# Shaping a nanobody against a DUF1062 protein

A surface that mixes charged, aromatic and small polar side chains poses a chemical problem: a binder must cover the nonpolar patches while compensating any polar group it separates from water. The site considered here, on a DUF1062 domain-containing protein from Sebaldella, is such a surface. All structures and binding outcomes below come from computed models of the interface, not from measurement.

The target sequence, possibly one domain of the protein, is: MEKIIWRVEYTSLPRVKKYCKKCGKKSEFLSSKLFRVNANQKNLDVWLIYNCSNCKTTWKQELFSRVKHNYFSREMLDKFYGNDTELAHYYTMSCNHLSKTGFEILPPTYSLIGEHIDIYTDNSFEIHLKSDYQFDIKLMSILKEKLCISNSRLDYLIKNNKIFCNMDRKIKKCKLQKEQIIYLTT

The starting nanobody is: EVQLQESGGGLVQAGGSLRLSCAASGRTISNYVMGWFRQAPGKEREFVAEIGLDAGSTYYADSVKGRFTISRDNAKNTVYLQMNSLKPEDTAVYYCAAVEVPLGSKRYWGQGTQVTVSS

Predicted starting complex, target first:
Amino acid sequence: MEKIIWRVEYTSLPRVKKYCKKCGKKSEFLSSKLFRVNANQKNLDVWLIYNCSNCKTTWKQELFSRVKHNYFSREMLDKFYGNDTELAHYYTMSCNHLSKTGFEILPPTYSLIGEHIDIYTDNSFEIHLKSDYQFDIKLMSILKEKLCISNSRLDYLIKNNKIFCNMDRKIKKCKLQKEQIIYLTT
Amino acid sequence: EVQLQESGGGLVQAGGSLRLSCAASGRTISNYVMGWFRQAPGKEREFVAEIGLDAGSTYYADSVKGRFTISRDNAKNTVYLQMNSLKPEDTAVYYCAAVEVPLGSKRYWGQGTQVTVSS
């Protein structure tokens, strides 16, 4: 069995689809990659700033609310105050939990990096699929794209138990995880 | 750089619970994504759980979801893994891991702590 590593590389930012008061309708909000910090003697509040893609009105995503001052190192606080680009990117890409609060998260675009597999050879593969972030992306979409195959060919592999994942299930219902293994026989 | 030391492993009967701790030193963990991995004999190290800089950003392997809970206490520079409803297949060496954000590429590992679940 040949071991293959695939990585998801994200090429855009996610969008948050929510009601925009100023537009009077649901709109897509995009991270500005700017933080806002409010500090008093007891507590810190930290937000990540989003803007409506249509009217540019601001929405503040709460990152930390009323945390004690020693919660962050000085280095970390300086990054919030200075709008550190990499830290803002991290929080922007870590927004999947917002779906629990009723917001729809539109996943970013991505590229798939890793060794090409020729699916028309008689071989077996252990594909280690990795992603630094988790979004609601169908595993089927990733497989179809990276293997460069039709829906019919992918359905054939599934029906004949030639492709499956290390999760408890039907690969058709699987979503991208930060780490997972896909088994493929061609 | 950051040094990680796991503790809390041991022998436990199936259905039991353990709490692992990972104490960090050298650097504060406030800028690190923290996680747990495990390695059973003869197997590759596998992902168990991860907690982002925001304590609400937790991710779990399907095999442990609902049974394990990762948490962090930045004031104590410590990460925890609460393991409930343990099964014999959870037997492994458990490793704490840290990745600095936003630099992102290097993962730091602890020495590991053995968890053995008897039937």

Residues are numbered sequentially along each chain, not by an antibody scheme. In the starting model, the binder's CDR loops meet a helical region around target Glu75 and Tyr90, while its framework reaches target Lys3 and Glu179. Each design is made from the running best and compared with it.

## Design 1: Gly52 to Ile

Changing Gly52 to Ile in CDR2 gives what is expected to be a much weaker binder. The glycine only grazes target Tyr90, and with isoleucine the complex cannot be modelled reliably. Glycine takes little space and permits unusual backbone angles, so a branched side chain may crowd the interface or distort the loop.

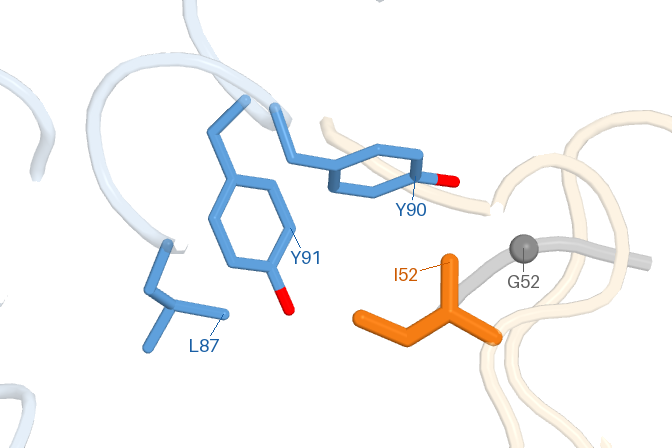
Gly52 to Ile near target Leu87, Tyr90 and Tyr91, with the old side chain gray, the new one orange and target residues blue. Throughout, dashed lines are the polar contacts of just the one model drawn; a bond that most other predictions lack is treated as absent in the text.

## Design 2: Arg107 to Ala

With Arg107 to Ala in CDR3, the nanobody is expected to be a weaker binder. Arginine forms a salt bridge with target Glu179, whereas alanine has neither the charge nor the reach. The variant's placement is uncertain, but losing that pairing is a plausible cause.

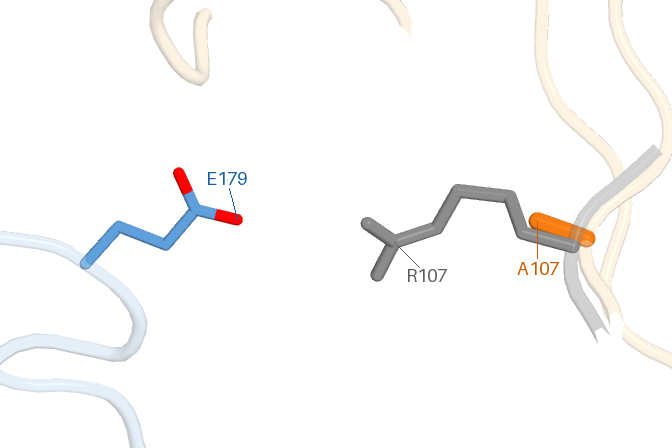
Arg107 to Ala, shown with target Glu179.

## Design 3: Ser57 to Thr

Ser57 to Thr in CDR2 is expected to make a stronger binder. Threonine keeps the hydroxyl and adds a methyl group, yet both residues merely brush target Ser94 and His97, so the contacts do not explain the gain. This design becomes the running best.

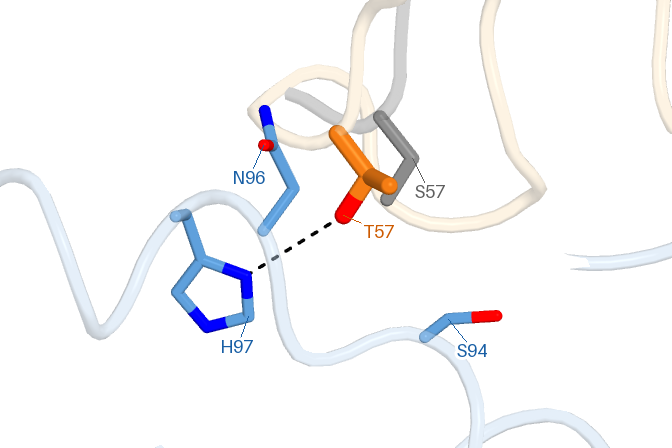
Ser57 to Thr beside target Ser94, Asn96 and His97.

## Design 4: Tyr59 to Trp

The substitution Tyr59 to Trp in CDR2 yields a predicted weaker binder. Tyrosine rests against target Gln134 and Lys178. Tryptophan keeps these contacts and reaches target Asn96, but framework Asp62 loses touch with target Met167. The larger ring may fit at some cost to its surroundings, and Tyr59 stays.

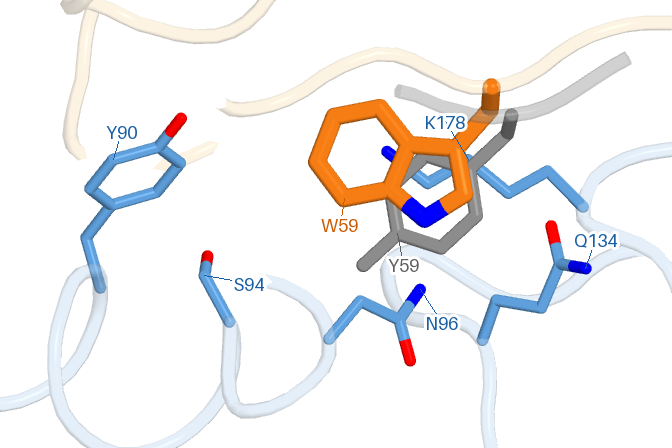
Tyr59 to Trp among target residues including Asn96, Gln134 and Lys178.

## Design 5: Leu103 to Val

When Leu103 in CDR3 becomes Val, a much weaker binder is expected. Leucine lies against target Tyr90, Asp132 and Tyr133, linking a helix to a neighbouring loop. The valine variant has no dependable bound model. Valine is also hydrophobic, but it is shorter and branches nearer the backbone, so it probably cannot fill the same space.

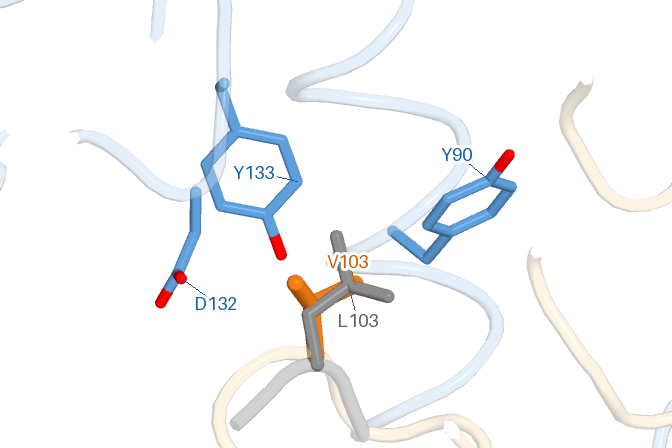
Leu103 to Val with target Tyr90, Asp132 and Tyr133.

## Design 6: Gly52 to Tyr

The design carrying Gly52 to Tyr is expected to be a far weaker binder. Glycine's light contact with target Tyr90 gives way to an unresolved binding arrangement. An aromatic ring fares poorly here, as isoleucine does, which suggests that the position has little spare room.

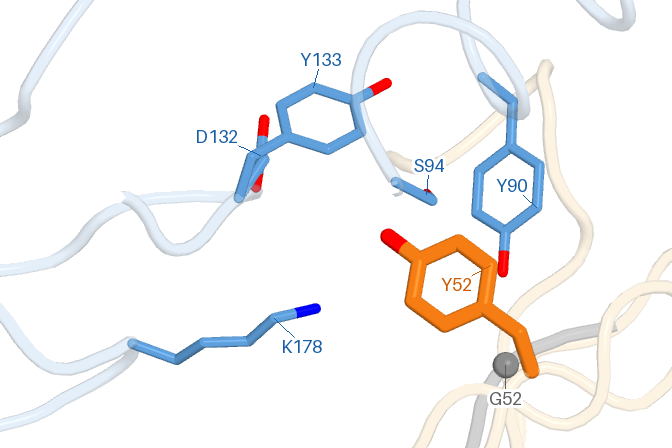
Gly52 to Tyr, overlaid on the earlier design's pose, with target residues including Tyr90, Ser94 and Tyr133.

## Design 7: Val101 to Ile

Replacing Val101 with Ile in CDR3 produces what is expected to be a stronger binder. Valine sits against target Glu86 and Tyr90, and isoleucine keeps both while extending to target Leu87. The extra carbon probably buries more nonpolar surface without changing the branching near the backbone. Ile101 joins Thr57 in the running best.

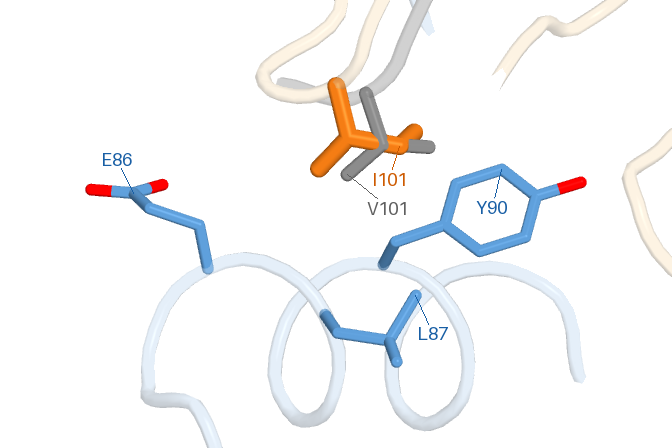
Val101 to Ile against target Glu86, Leu87 and Tyr90.

## Design 8: Thr57 to Ile and Leu103 to Ala

Together, Thr57 to Ile and Leu103 to Ala are expected to give a much weaker binder. Where threonine skims target Ser94, Asn96 and His97, isoleucine presses against Tyr91, Ser94 and His97. Alanine, however, gives up leucine's contacts with target Tyr90, Asp132 and Tyr133 and only grazes Glu86, which binder Ile101 no longer contacts. Design 5 makes the shortening of Leu103 a likely contributor, although the two effects cannot be separated.

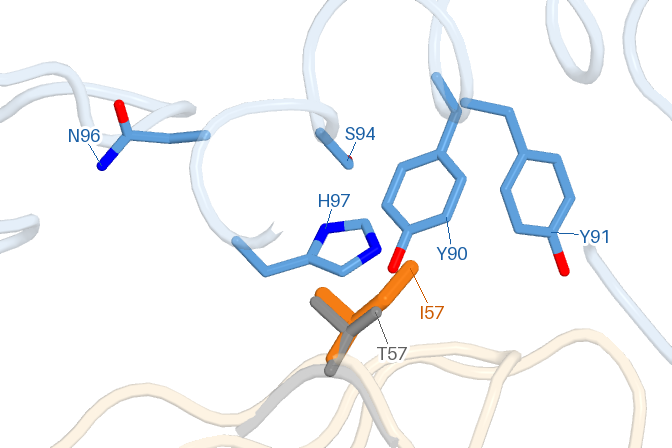
Thr57 to Ile near target Tyr90, Tyr91, Ser94, Asn96 and His97.

## Design 9: Gly52 to Leu and Thr57 to Asp

Combining Gly52 to Leu with Thr57 to Asp leads to a predicted far weaker binder. The nanobody adopts a different pose. The light contacts with target Tyr90 and around Asn96 disappear, and neither new residue finds a consistent partner. The other substitutions of Gly52 cast suspicion on leucine, but this pair cannot establish either residue's effect.

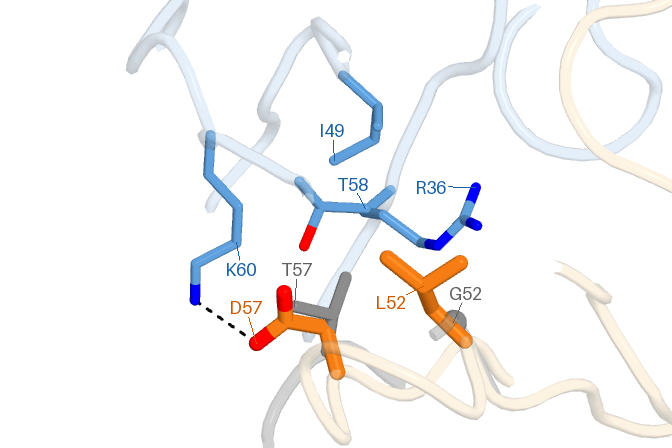
Gly52 to Leu and Thr57 to Asp, with the old binder overlaid on the new pose near target Arg36, Ile49, Thr58 and Lys60.

## Design 10: Leu103 to Arg

A much weaker binder is expected from Leu103 to Arg. Arginine could in principle pair with target Asp132, but no trustworthy complex emerges. Leucine's place beside target Tyr90 and Tyr133 seems to call for a particular nonpolar shape, which a long, charged side chain does not supply.

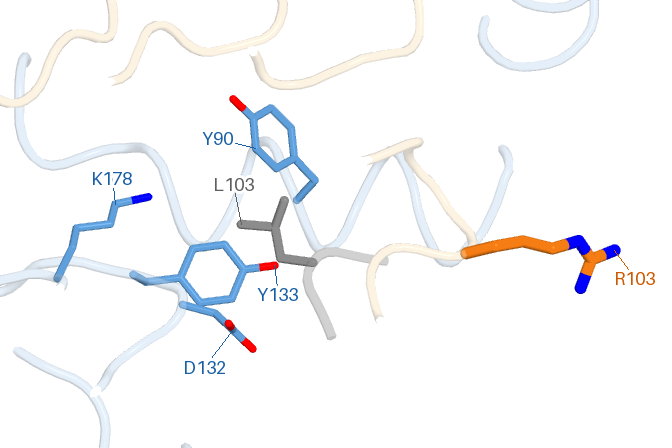
Leu103 to Arg, overlaid on the earlier design's pose, with target Tyr90, Asp132, Tyr133 and Lys178.

## Design 11: Leu53 to Asn

After Leu53 to Asn in CDR2, the design is expected to be a weaker binder. Leucine nestles against target Met76, Tyr90 and Tyr91, and its backbone hydrogen-bonds to Tyr90. Asparagine instead contacts target Phe64 and hydrogen-bonds to Tyr91 and, through the backbone, Tyr71. Binder Ser30 gains a hydrogen bond to the target Tyr71 backbone, but binder Arg27 loses its salt bridge with Glu75 and binder Ile101 leaves Glu86. The new polar contacts apparently do not repay the lost packing and the disturbance nearby.

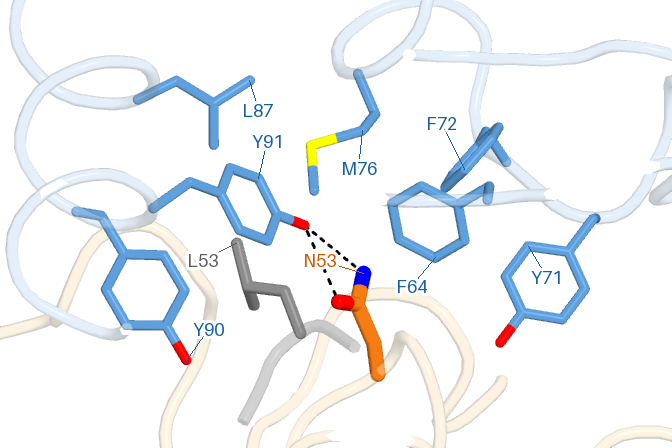
Leu53 to Asn among target residues including Phe64, Tyr71, Met76, Tyr90 and Tyr91.

## Design 12: Pro102 to Ser

Pro102 to Ser in CDR3 leaves the nanobody a much weaker binder by prediction. Proline leans on target Glu86, whereas the serine variant cannot be placed with confidence. Because proline restricts the backbone, it may also hold its neighbours Ile101 and Leu103 in position.

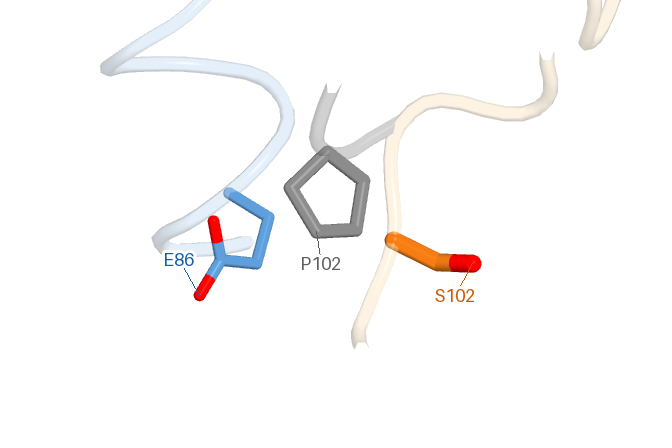
Pro102 to Ser, overlaid on the earlier design's pose, beside target Glu86.

## Design 13: Asn31 to Tyr and Thr57 to Asp

Pairing Asn31 to Tyr in CDR1 with Thr57 to Asp is expected to produce a stronger binder. Asparagine hydrogen-bonds to target Glu75. Tyrosine lies along target Glu75, Met76 and Lys79 and hydrogen-bonds to the backbone of the first two. Aspartate replaces threonine's glancing contacts with hydrogen bonds to target Tyr90 and Asn96, and rests against His97.

Elsewhere, binder Tyr59 gains contact with target Cys95, and binder Glu100 no longer sits close to the like-charged Glu75. The salt bridge from binder Arg27 to Glu75 is lost, as is the contact of binder Leu53 with Tyr91. Either substitution could account for the net gain, and both enter the running best. Asp57 also occurs in design 9, a reminder that a pair's outcome is no verdict on each member.

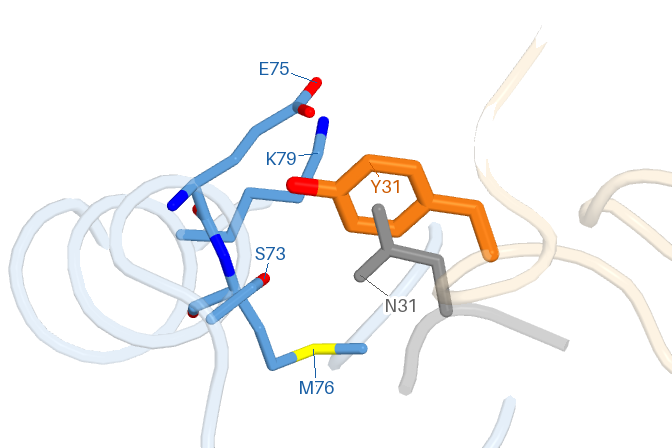
Asn31 to Tyr beside target Ser73, Glu75, Met76 and Lys79.

## Design 14: Tyr59 to Trp

In this new background, Tyr59 to Trp is expected to give a weaker binder. Both rings contact target Cys95, Asn96, Gln134 and Lys178, so the contacts offer no explanation, but the result agrees with design 4.

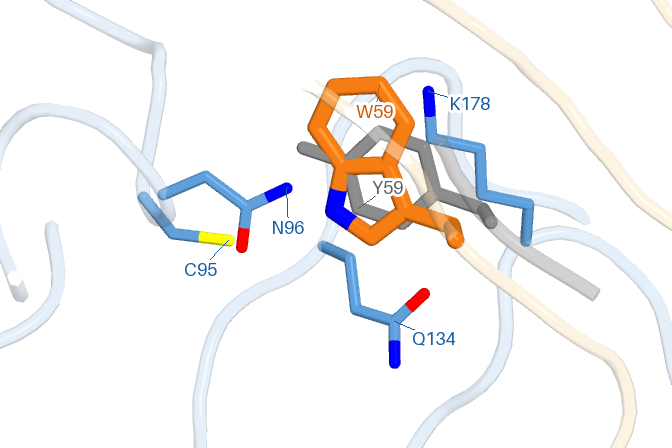
Tyr59 to Trp with target Cys95, Asn96, Gln134 and Lys178.

## Design 15: Tyr31 to Asn and Tyr59 to Trp

The combination of Tyr31 to Asn and Tyr59 to Trp is expected to be a weaker binder. Asparagine loses tyrosine's hydrogen bonds and only skims target Glu75, Met76 and Lys79. Tryptophan lacks the contact with target Lys178, and binder Asp62 loses a hydrogen bond to target Gln177. Since Trp59 is unfavorable alone, this design does not isolate the value of Tyr31.

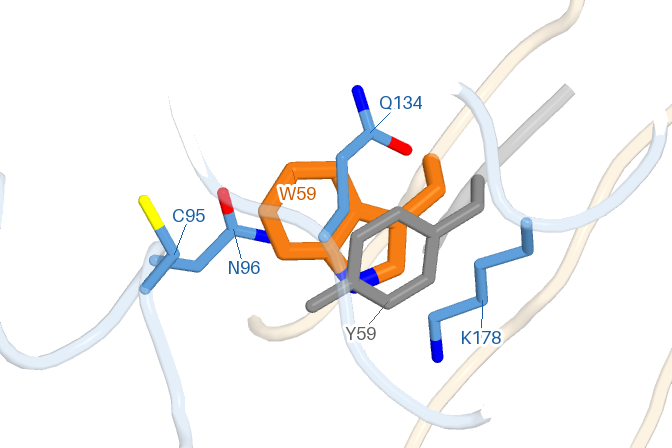
Tyr59 to Trp, in the double variant, near target Cys95, Asn96, Gln134 and Lys178.

## Design 16: Asp57 to Gln

Exchanging Asp57 for Gln is expected to make a weaker binder. Aspartate's hydrogen bonds to target Tyr90 and Asn96 vanish, and glutamine only brushes Ser94 and His97. Binder Leu53 regains target Tyr91, but binder Thr58 loses its backbone hydrogen bond to Asn96, Tyr59 leaves Cys95, and Tyr31 loses its bond to Glu75. The short carboxylate probably supports a network that the longer, neutral amide cannot.

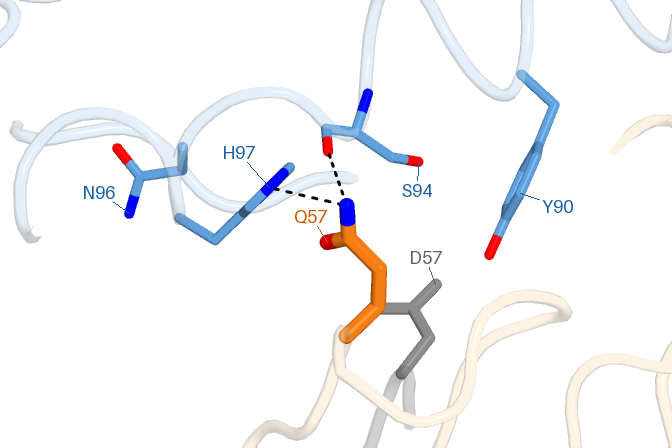
Asp57 to Gln near target Tyr90, Ser94, Asn96 and His97.

## The resulting design and its interface

The overall best is design 13, which differs from the start by Asn31 to Tyr, Ser57 to Asp and Val101 to Ile. It has a confidently modelled interface and is expected to be a much stronger binder than the starting nanobody.

Its sequence is: EVQLQESGGGLVQAGGSLRLSCAASGRTISYYVMGWFRQAPGKEREFVAEIGLDAGDTYYADSVKGRFTISRDNAKNTVYLQMNSLKPEDTAVYYCAAVEIPLGSKRYWGQGTQVTVSS

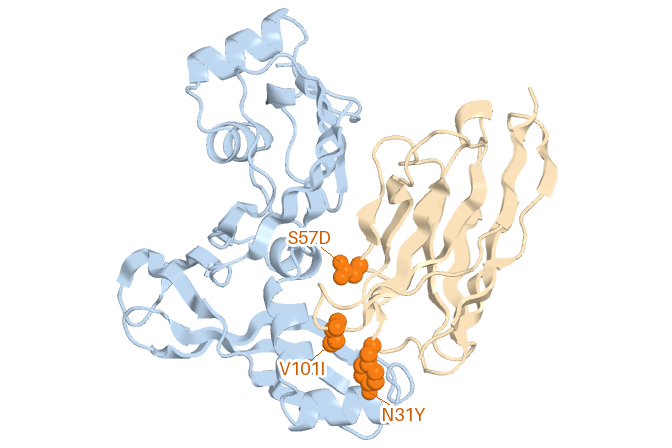
The whole final complex, with the target pale blue, the binder pale orange and side chains that differ from the start as orange spheres.

The predictions favor a binder that surrounds target Tyr90 with well-fitted nonpolar side chains: leucine at binder positions 53 and 103, and isoleucine at 101, which also reaches target Leu87. Gly52 and Pro102 appear to provide the space and loop shape for this packing.

Around that centre, the models favor aspartate at binder position 57 to hydrogen-bond with target Tyr90 and Asn96, tyrosine at 59 against Gln134 and Lys178, and arginine at 107 opposite Glu179. Tyrosine at 31 fits along the helix bearing target Glu75, although its separate contribution is unknown. The changes to avoid, on these predictions, are bulky side chains at 52, shorter or charged ones at 103, asparagine at 53, glutamine at 57, tryptophan at 59, and removal of the proline at 102 or the positive charge at 107.